The target is barstar (barnase inhibitor), a bacterial protein, of which this sequence may be one domain. The site is mostly helical and mixes charged side chains with hydrophobic ones.

Target sequence: MRGSLDAFNDILGGGFGTPDNGWVLRWLNSELSRSALGYEATARRLQRLLRTCHPSNRPAIQVRLLRAEREEGATLFDEIVEIIRDHGPDPDQPQDGIRLELL

Starting nanobody, numbered sequentially along the chain: QVQLQESGGGLVQAGGSLRLSCVASGRSISVHNMVWFRQAPGKERKFVAAIELGSPDYAESVKGRFTISRDNAKNTVHLQMNSLKPEDTAVYYCHSDQVLTDSSYWGKGTQVTVSS

Computed backbone of the complex, before any changes:
Amino acid sequence: MRGSLDAFNDILGGGFGTPDNGWVLRWLNSELSRSALGYEATARRLQRLLRTCHPSNRPAIQVRLLRAEREEGATLFDEIVEIIRDHGPDPDQPQDGIRLELL
Amino acid sequence: QVQLQESGGGLVQAGGSLRLSCVASGRSISVHNMVWFRQAPGKERKFVAAIELGSPDYAESVKGRFTISRDNAKNTVHLQMNSLKPEDTAVYYCHSDQVLTDSSYWGKGTQVTVSS
């Protein structure tokens, strides 16, 4: 357990030891993920949402789908990055945040 | 969870201007699709304007008169409405969505009334 966890921690973190200023999340091969979670994947998810969403939400989702089809706006990758960064270091409590590194 | 609160509505004469604000609380909306809709009495909610990353989009009926903008530092979206017409009279709703989480949020609306 300890040996496997230490190796896992080296892969995911900045090495052995406690983080100096909070947790670091390192996203390996992030450019491959960016491509896989690009506008095509975003459009496919939006098309699914149009079939399943409450009717009152259809106009907003349709606008977003049209933008994704024009390769405009945020992708799924962008949303994931922003969600992680929303949990980033707080100036008042820097050791409680998560720093994101795209590798 | 995101909570949306619209403000800035009111009574204005035709040709006037109003600036609507939609303040989000709870989470950042920087990558959310932010949309203004409006609903006249007895009608369905209709698209007005949207902003996300990149260029904004507008309904044809408001192009050149309305401008949507985003202030991510204040987690706020604005709708500047110029050259208002009586047909712009409606309750204006702010909507926020995020595709990854299938999340969709509506504000409670703000009344805009344009008198001739």

The nanobody's CDR1 lies by target Glu82, its CDR2 by Arg64 and Arg67, and its CDR3 by Arg45, Leu76 and Glu79. All structures and outcomes are computed, with each effect judged by comparing predicted interfaces rather than by measurement. Each candidate is compared with the parent sequence, the best design up to that point.

## Candidate 1

With tryptophan in place of Leu53, alanine in place of Ser55 and lysine in place of Val99, predicted affinity is lower. In the parent, the CDR2 residues make backbone hydrogen bonds to target Arg67, and CDR3's Val99 lies against target Leu46 and Leu76. Lysine may suit those leucines poorly, but the complex cannot be modelled reliably and the mutations cannot be separated.

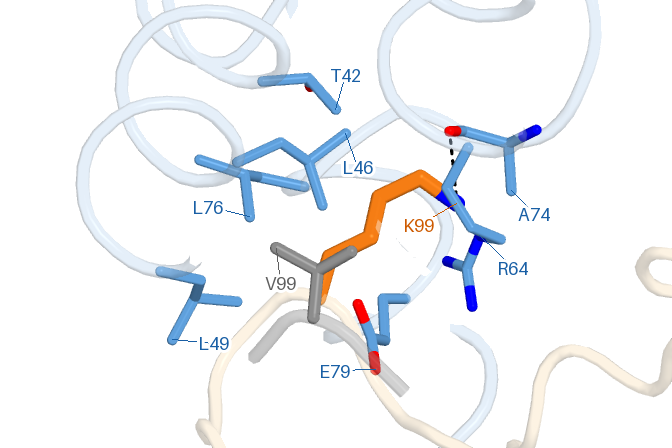
Lysine in place of Val99 near target Leu46, Leu76 and Glu79, with the old side chain gray, the new one orange and target residues blue. The close-ups each come from a single predicted structure, whose polar contacts are dashed; a bond that most other predictions lack is treated as absent in the text.

## Candidate 2

Asparagine in place of Asp97 in CDR3 leaves the ranking about the same. The salt bridge to target Arg64 gives way to faint contact with Ala60 and Arg64, and binder Asp102 loses its bridge to target Arg45. Neither charge pair appears essential.

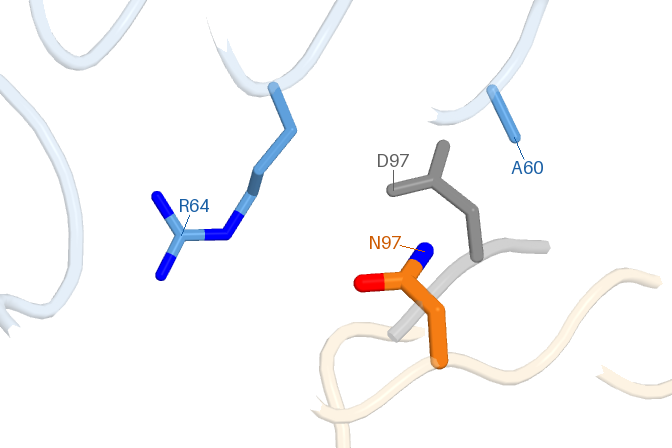
Asparagine in place of Asp97, with target Ala60 and Arg64.

## Candidate 3

Leucine in place of Val31, asparagine in place of Ser55 and leucine in place of Val99 give a design expected to be a weaker binder. The original residues meet target Glu79 and Glu82, Arg67, and the Leu46 and Leu76 patch, respectively. Each replacement is larger, so crowding is possible, but no dependable pose is available to show it.

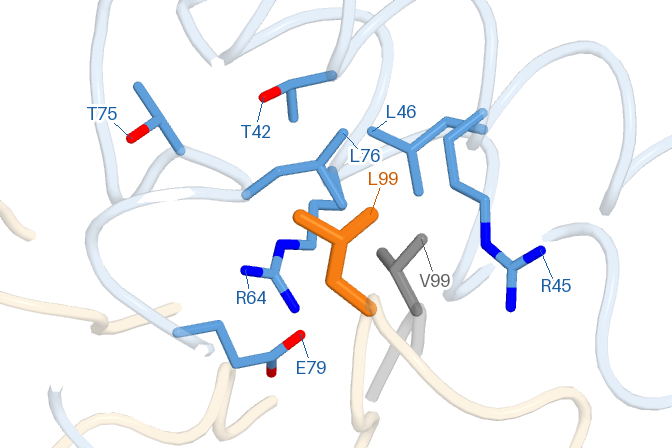
Leucine in place of Val99, with target Arg45, Leu46, Leu76 and Glu79.

## Candidate 4

Arginine in place of Leu100 in CDR3 is predicted to bind worse. The leucine nestles against target Leu76, Glu79 and Ile80, while its backbone hydrogen-bonds to Arg45 and Glu79. The candidate's placement is uncertain, but a charged group probably fits badly against the target's leucine and isoleucine.

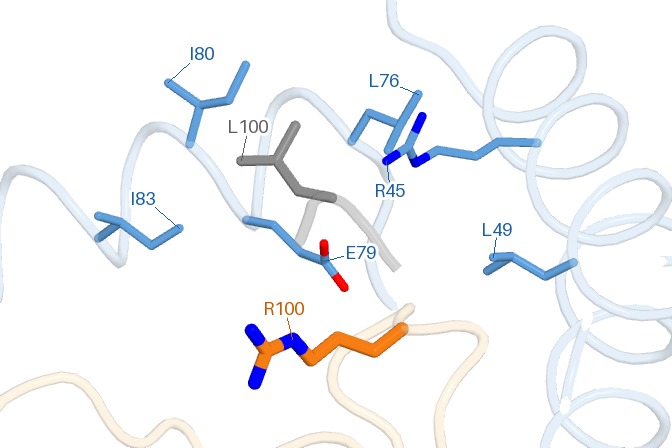
Arginine in place of Leu100, laid onto the parent's pose, with target Arg45, Leu76, Glu79 and Ile80.

## Candidate 5

Tyrosine in place of Ser30, glycine in place of Asn33 and glycine in place of Pro56 make no real difference to predicted affinity. The tyrosine rests against target Glu82, where serine made a hydrogen bond. The glycines give up asparagine's contact with target Arg64 and proline's faint one with Arg67. The set is tolerated, though individual effects could cancel.

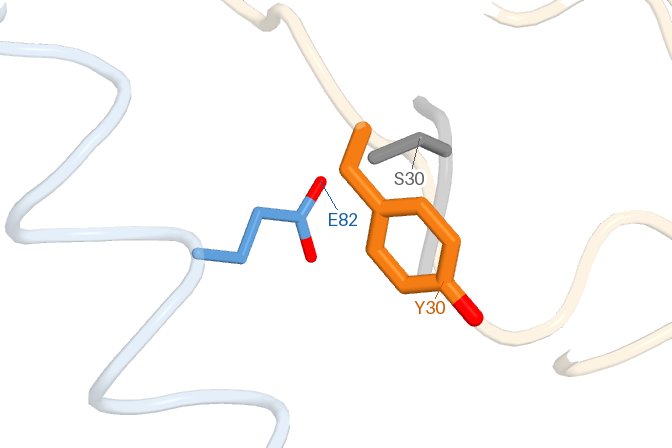
Tyrosine in place of Ser30, with target Glu82.

## Candidate 6

With proline in place of Asn33 in CDR1, the design ranks level with the parent. Proline keeps the contact with target Arg64, although binder Glu52 loses its salt bridge to that arginine. Position 33 does not seem to need a polar side chain.

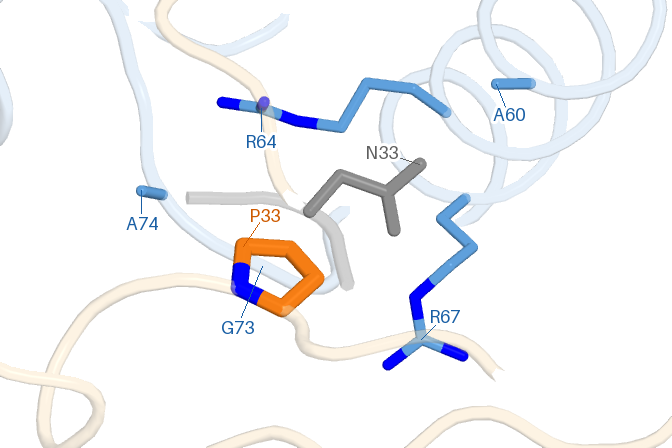
Proline in place of Asn33, with target Ala60, Arg64 and Arg67.

## Candidate 7

Glutamine in place of Leu100 ranks lower. The model again settles on no reliable arrangement. Since a neutral amide and a charged arginine both fare worse than leucine, the likely need is for a hydrophobic side chain against target Leu76 and Ile80.

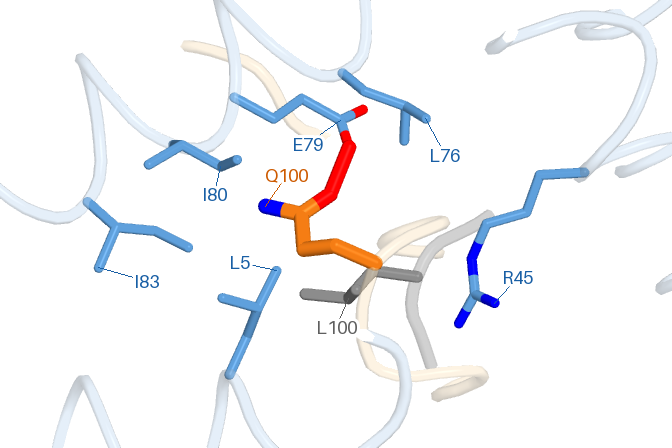
Glutamine in place of Leu100, with target Leu76, Glu79 and Ile80.

## Candidate 8

Tryptophan in place of Asp102 in CDR3 is predicted to bind about as well as the parent. The salt bridge to target Arg45 goes, while the ring keeps contact with Leu49 and reaches Asn57, Ala60 and Ile61. There is room for bulk here, but covering more surface brings no net gain.

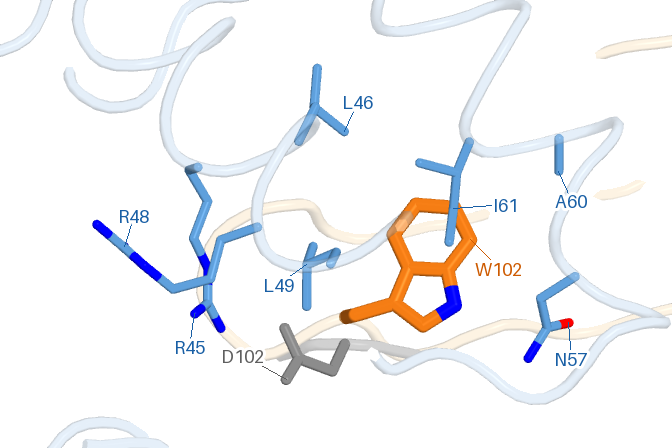
Tryptophan in place of Asp102, with target Arg45, Leu49, Asn57, Ala60 and Ile61.

## Candidate 9

With tyrosine in place of Asp57 in CDR2, predicted affinity is far higher. Aspartate formed salt bridges with target Arg67 and Arg70, whereas tyrosine lies against Val63 and Arg67. An aromatic ring can cover both a valine and the flat face of an arginine, which may be worth more than exposed charge pairs. Other contacts shift too, with binder Val31 reaching target Ile83 and Asp86. This candidate becomes the parent sequence.

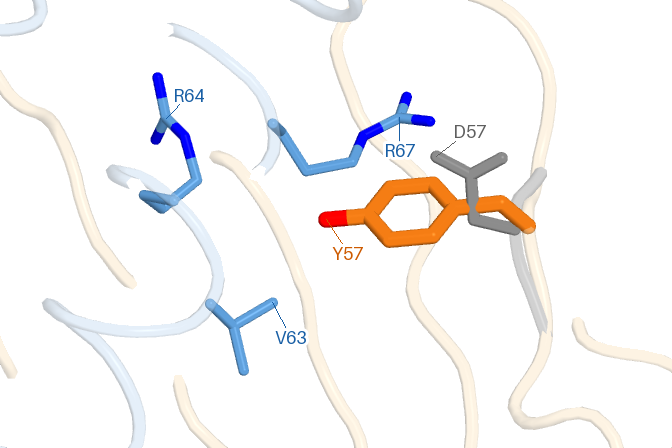
Tyrosine in place of Asp57, with the old binder laid onto the new pose, near target Val63, Arg64 and Arg67.

## Candidate 10

Methionine in place of Asn33 ranks far worse. It keeps contact with target Arg64 and adds Ala60, but binder Leu53 loses target Asp78 and Glu79, and binder Val31 loses target Asp86. Given that glycine and proline are tolerated earlier, the longer chain may be nudging the neighbouring loops out of position.

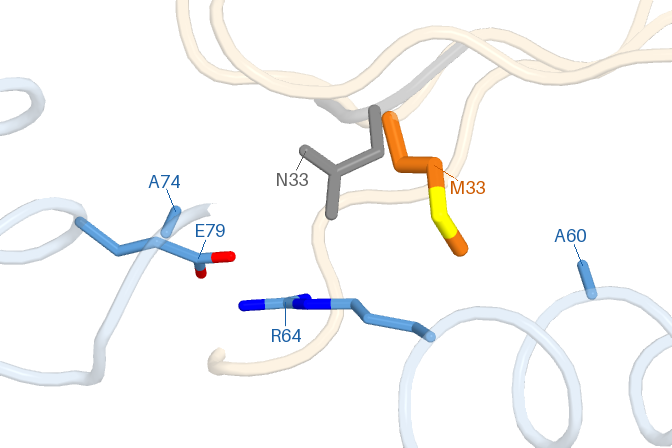
Methionine in place of Asn33, with target Ala60, Arg64 and Glu79.

## Candidate 11

Leucine in place of Asp97 leaves predicted affinity essentially unchanged. The salt bridge to target Arg64 is lost and the leucine only grazes that residue, while binder Glu52 regains close contact with it. As with asparagine, removing this charge seems to cost little.

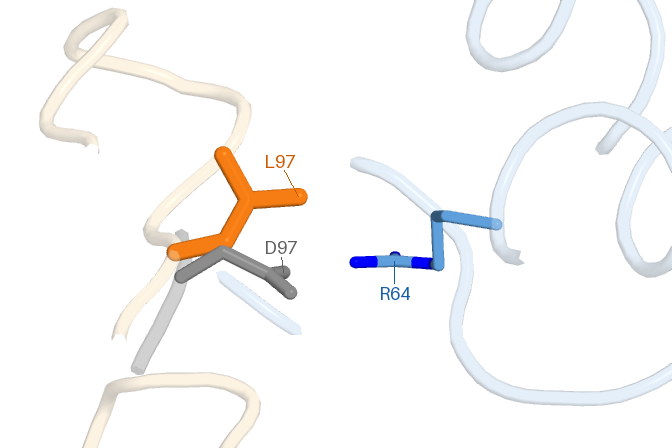
Leucine in place of Asp97, with target Arg64.

## Candidate 12

With serine in place of Tyr57, the design is expected to be a weaker binder. Serine hydrogen-bonds to target Arg67 but no longer covers Val63. Aspartate and serine both make polar links here and both trail tyrosine, suggesting that the ring's broad contact is what counts.

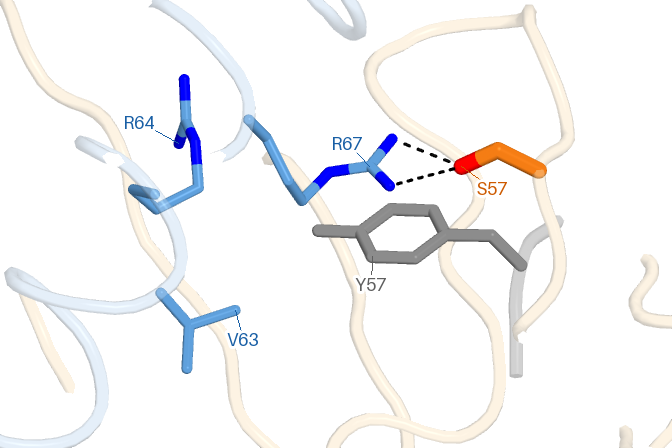
Serine in place of Tyr57, with target Val63, Arg64 and Arg67.

## Candidate 13

Threonine in place of Ser30, serine in place of Val31 and glycine in place of Asp102 together are predicted to bind better. Position 30 loses its hydrogen bond to target Asp86, and binder Ser28 forms one instead. Ser31 stays against target Glu82 and Ile83, while Gly102 gives up the salt bridge to target Arg45. A small polar residue may suit the acidic surface by CDR1, but no single mutation can be credited. All three carry forward into the new parent sequence.

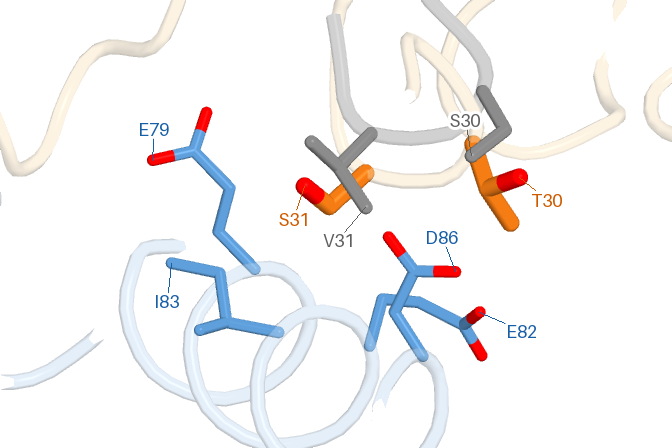
Serine in place of Val31 and threonine in place of Ser30, with target Glu82, Ile83 and Asp86.

## Candidate 14

Methionine in place of Asn33, now in the updated parent, ranks lower. It still touches target Arg64, but binder Phe37, Glu52 and Leu53 lose close contact with target Val63, Arg64 and Glu79, respectively. The repeated disturbance of nearby residues supports the idea that methionine is too long here.

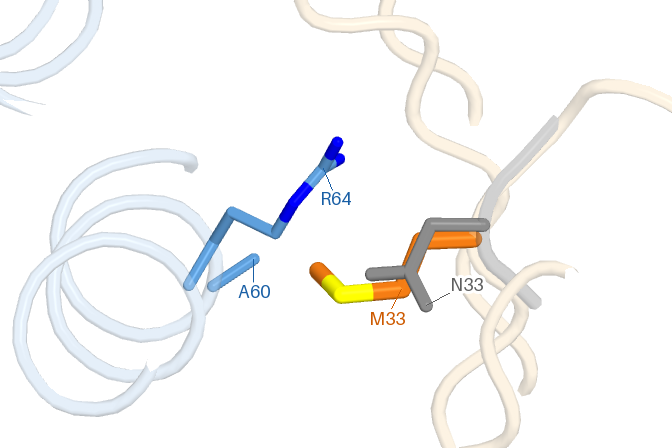
Methionine in place of Asn33, with target Ala60 and Arg64.

## Candidate 15

Serine in place of Thr30 ranks about the same. It restores the hydrogen bond to target Asp86, where threonine only brushes Glu82 and Asp86. Threonine stays in the parent, but the gain in candidate 13 probably comes from position 31, position 102 or both.

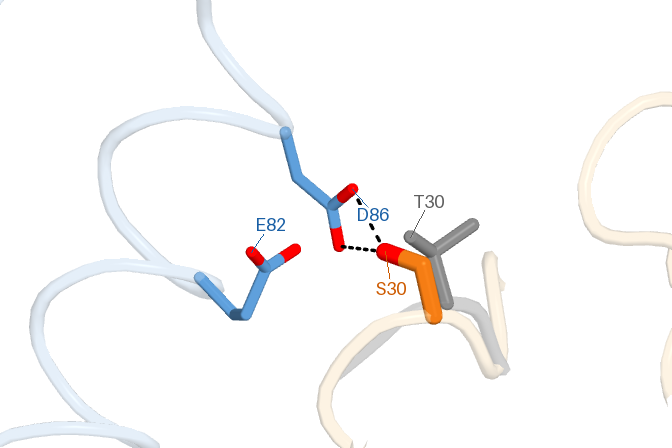
Serine in place of Thr30, with target Glu82 and Asp86.

## Candidate 16

With leucine in place of Asp97 in the current parent, predicted affinity is higher. The salt bridge to target Arg64 is exchanged for nonpolar contact with Ile61 and Arg64. Binder His95 also gains a hydrogen bond to target Asn57, and binder Trp106 gains one to the backbone of target Ser56.

The same mutation is neutral in candidate 11, where it does not reach target Ile61. The intervening mutations, perhaps the nearby Gly102, may let CDR3 settle differently. This design becomes the parent sequence.

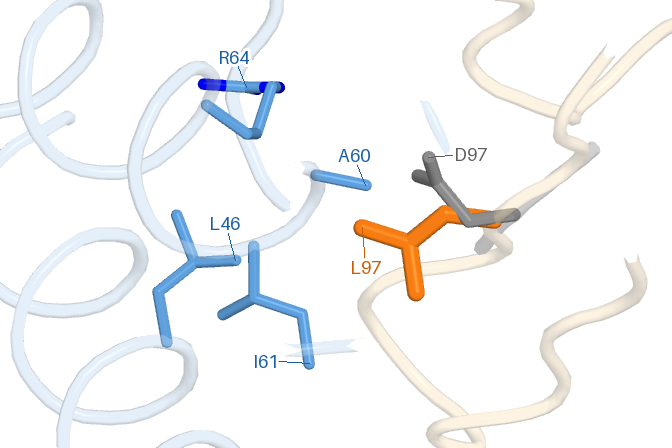
Leucine in place of Asp97, with target Leu46, Ala60, Ile61 and Arg64.

## Candidate 17

Valine in place of Glu52, valine in place of Leu53 and tryptophan in place of Val99 are predicted to bind far worse. In the parent, Glu52 forms salt bridges with target Arg64 and Arg67, Leu53 lies along target Ala74, Asp78, Glu79 and Glu82, and Val99 sits against target Leu46 and Leu76. Lost charge, reduced contact or excess bulk could each matter, and the predicted complex is too uncertain to say which.

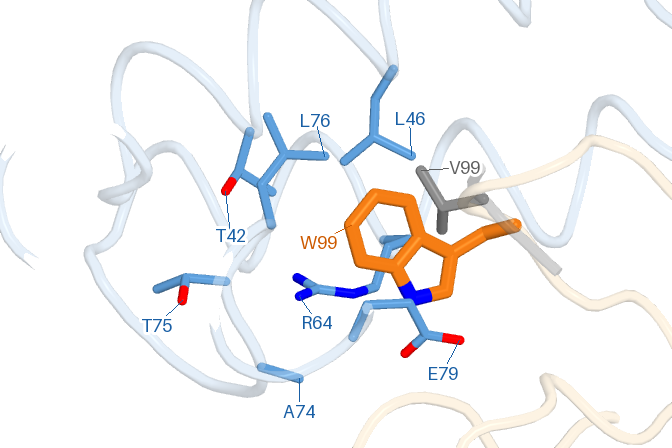
Tryptophan in place of Val99, with target Leu46, Arg64, Leu76 and Glu79.

## The final design

Candidate 16 is the best overall and ranks far higher than the start, with a confidently predicted interface. It carries Thr30, Ser31, Tyr57, Leu97 and Gly102.

Final sequence: QVQLQESGGGLVQAGGSLRLSCVASGRSITSHNMVWFRQAPGKERKFVAAIELGSPYYAESVKGRFTISRDNAKNTVHLQMNSLKPEDTAVYYCHSLQVLTGSSYWGKGTQVTVSS

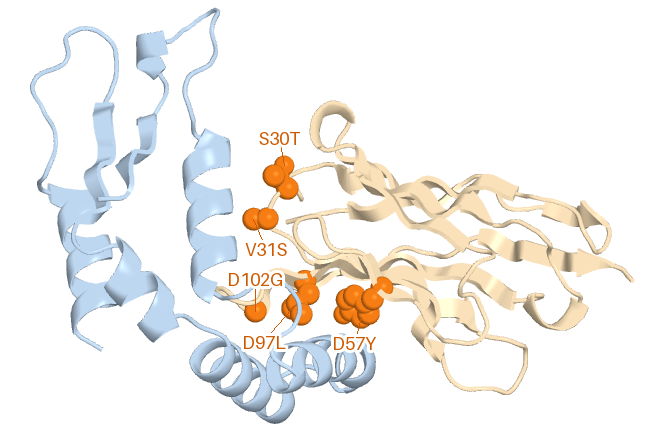
The whole final complex, with the target pale blue, the binder pale orange and side chains that differ from the start as orange spheres.

## What the target wants

The predictions favor hydrophobic contact at a few positions. Binder position 57 does best with tyrosine over target Val63 and Arg67, and position 100 with leucine against target Leu76 and Ile80. Leucine at 97 helps when it can reach target Ile61. The backbones of binder Val99 and Leu100 hold target Arg45 and Glu79, while framework Phe37 and Phe47 cover the helix around target Val63.

Binder Glu52, Leu53 and Val99 are best kept, although they are only ever changed alongside other mutations. Position 33 favors a compact residue, while positions 30 and 102 accept varied side chains. Ser31 and Gly102 are favored as a pair.

The predictions argue against methionine at 33, polar or charged side chains at 100, and small polar ones at 57. They also caution against keeping an aspartate merely because it faces an arginine: the best design gives up such salt bridges at 57, 97 and 102.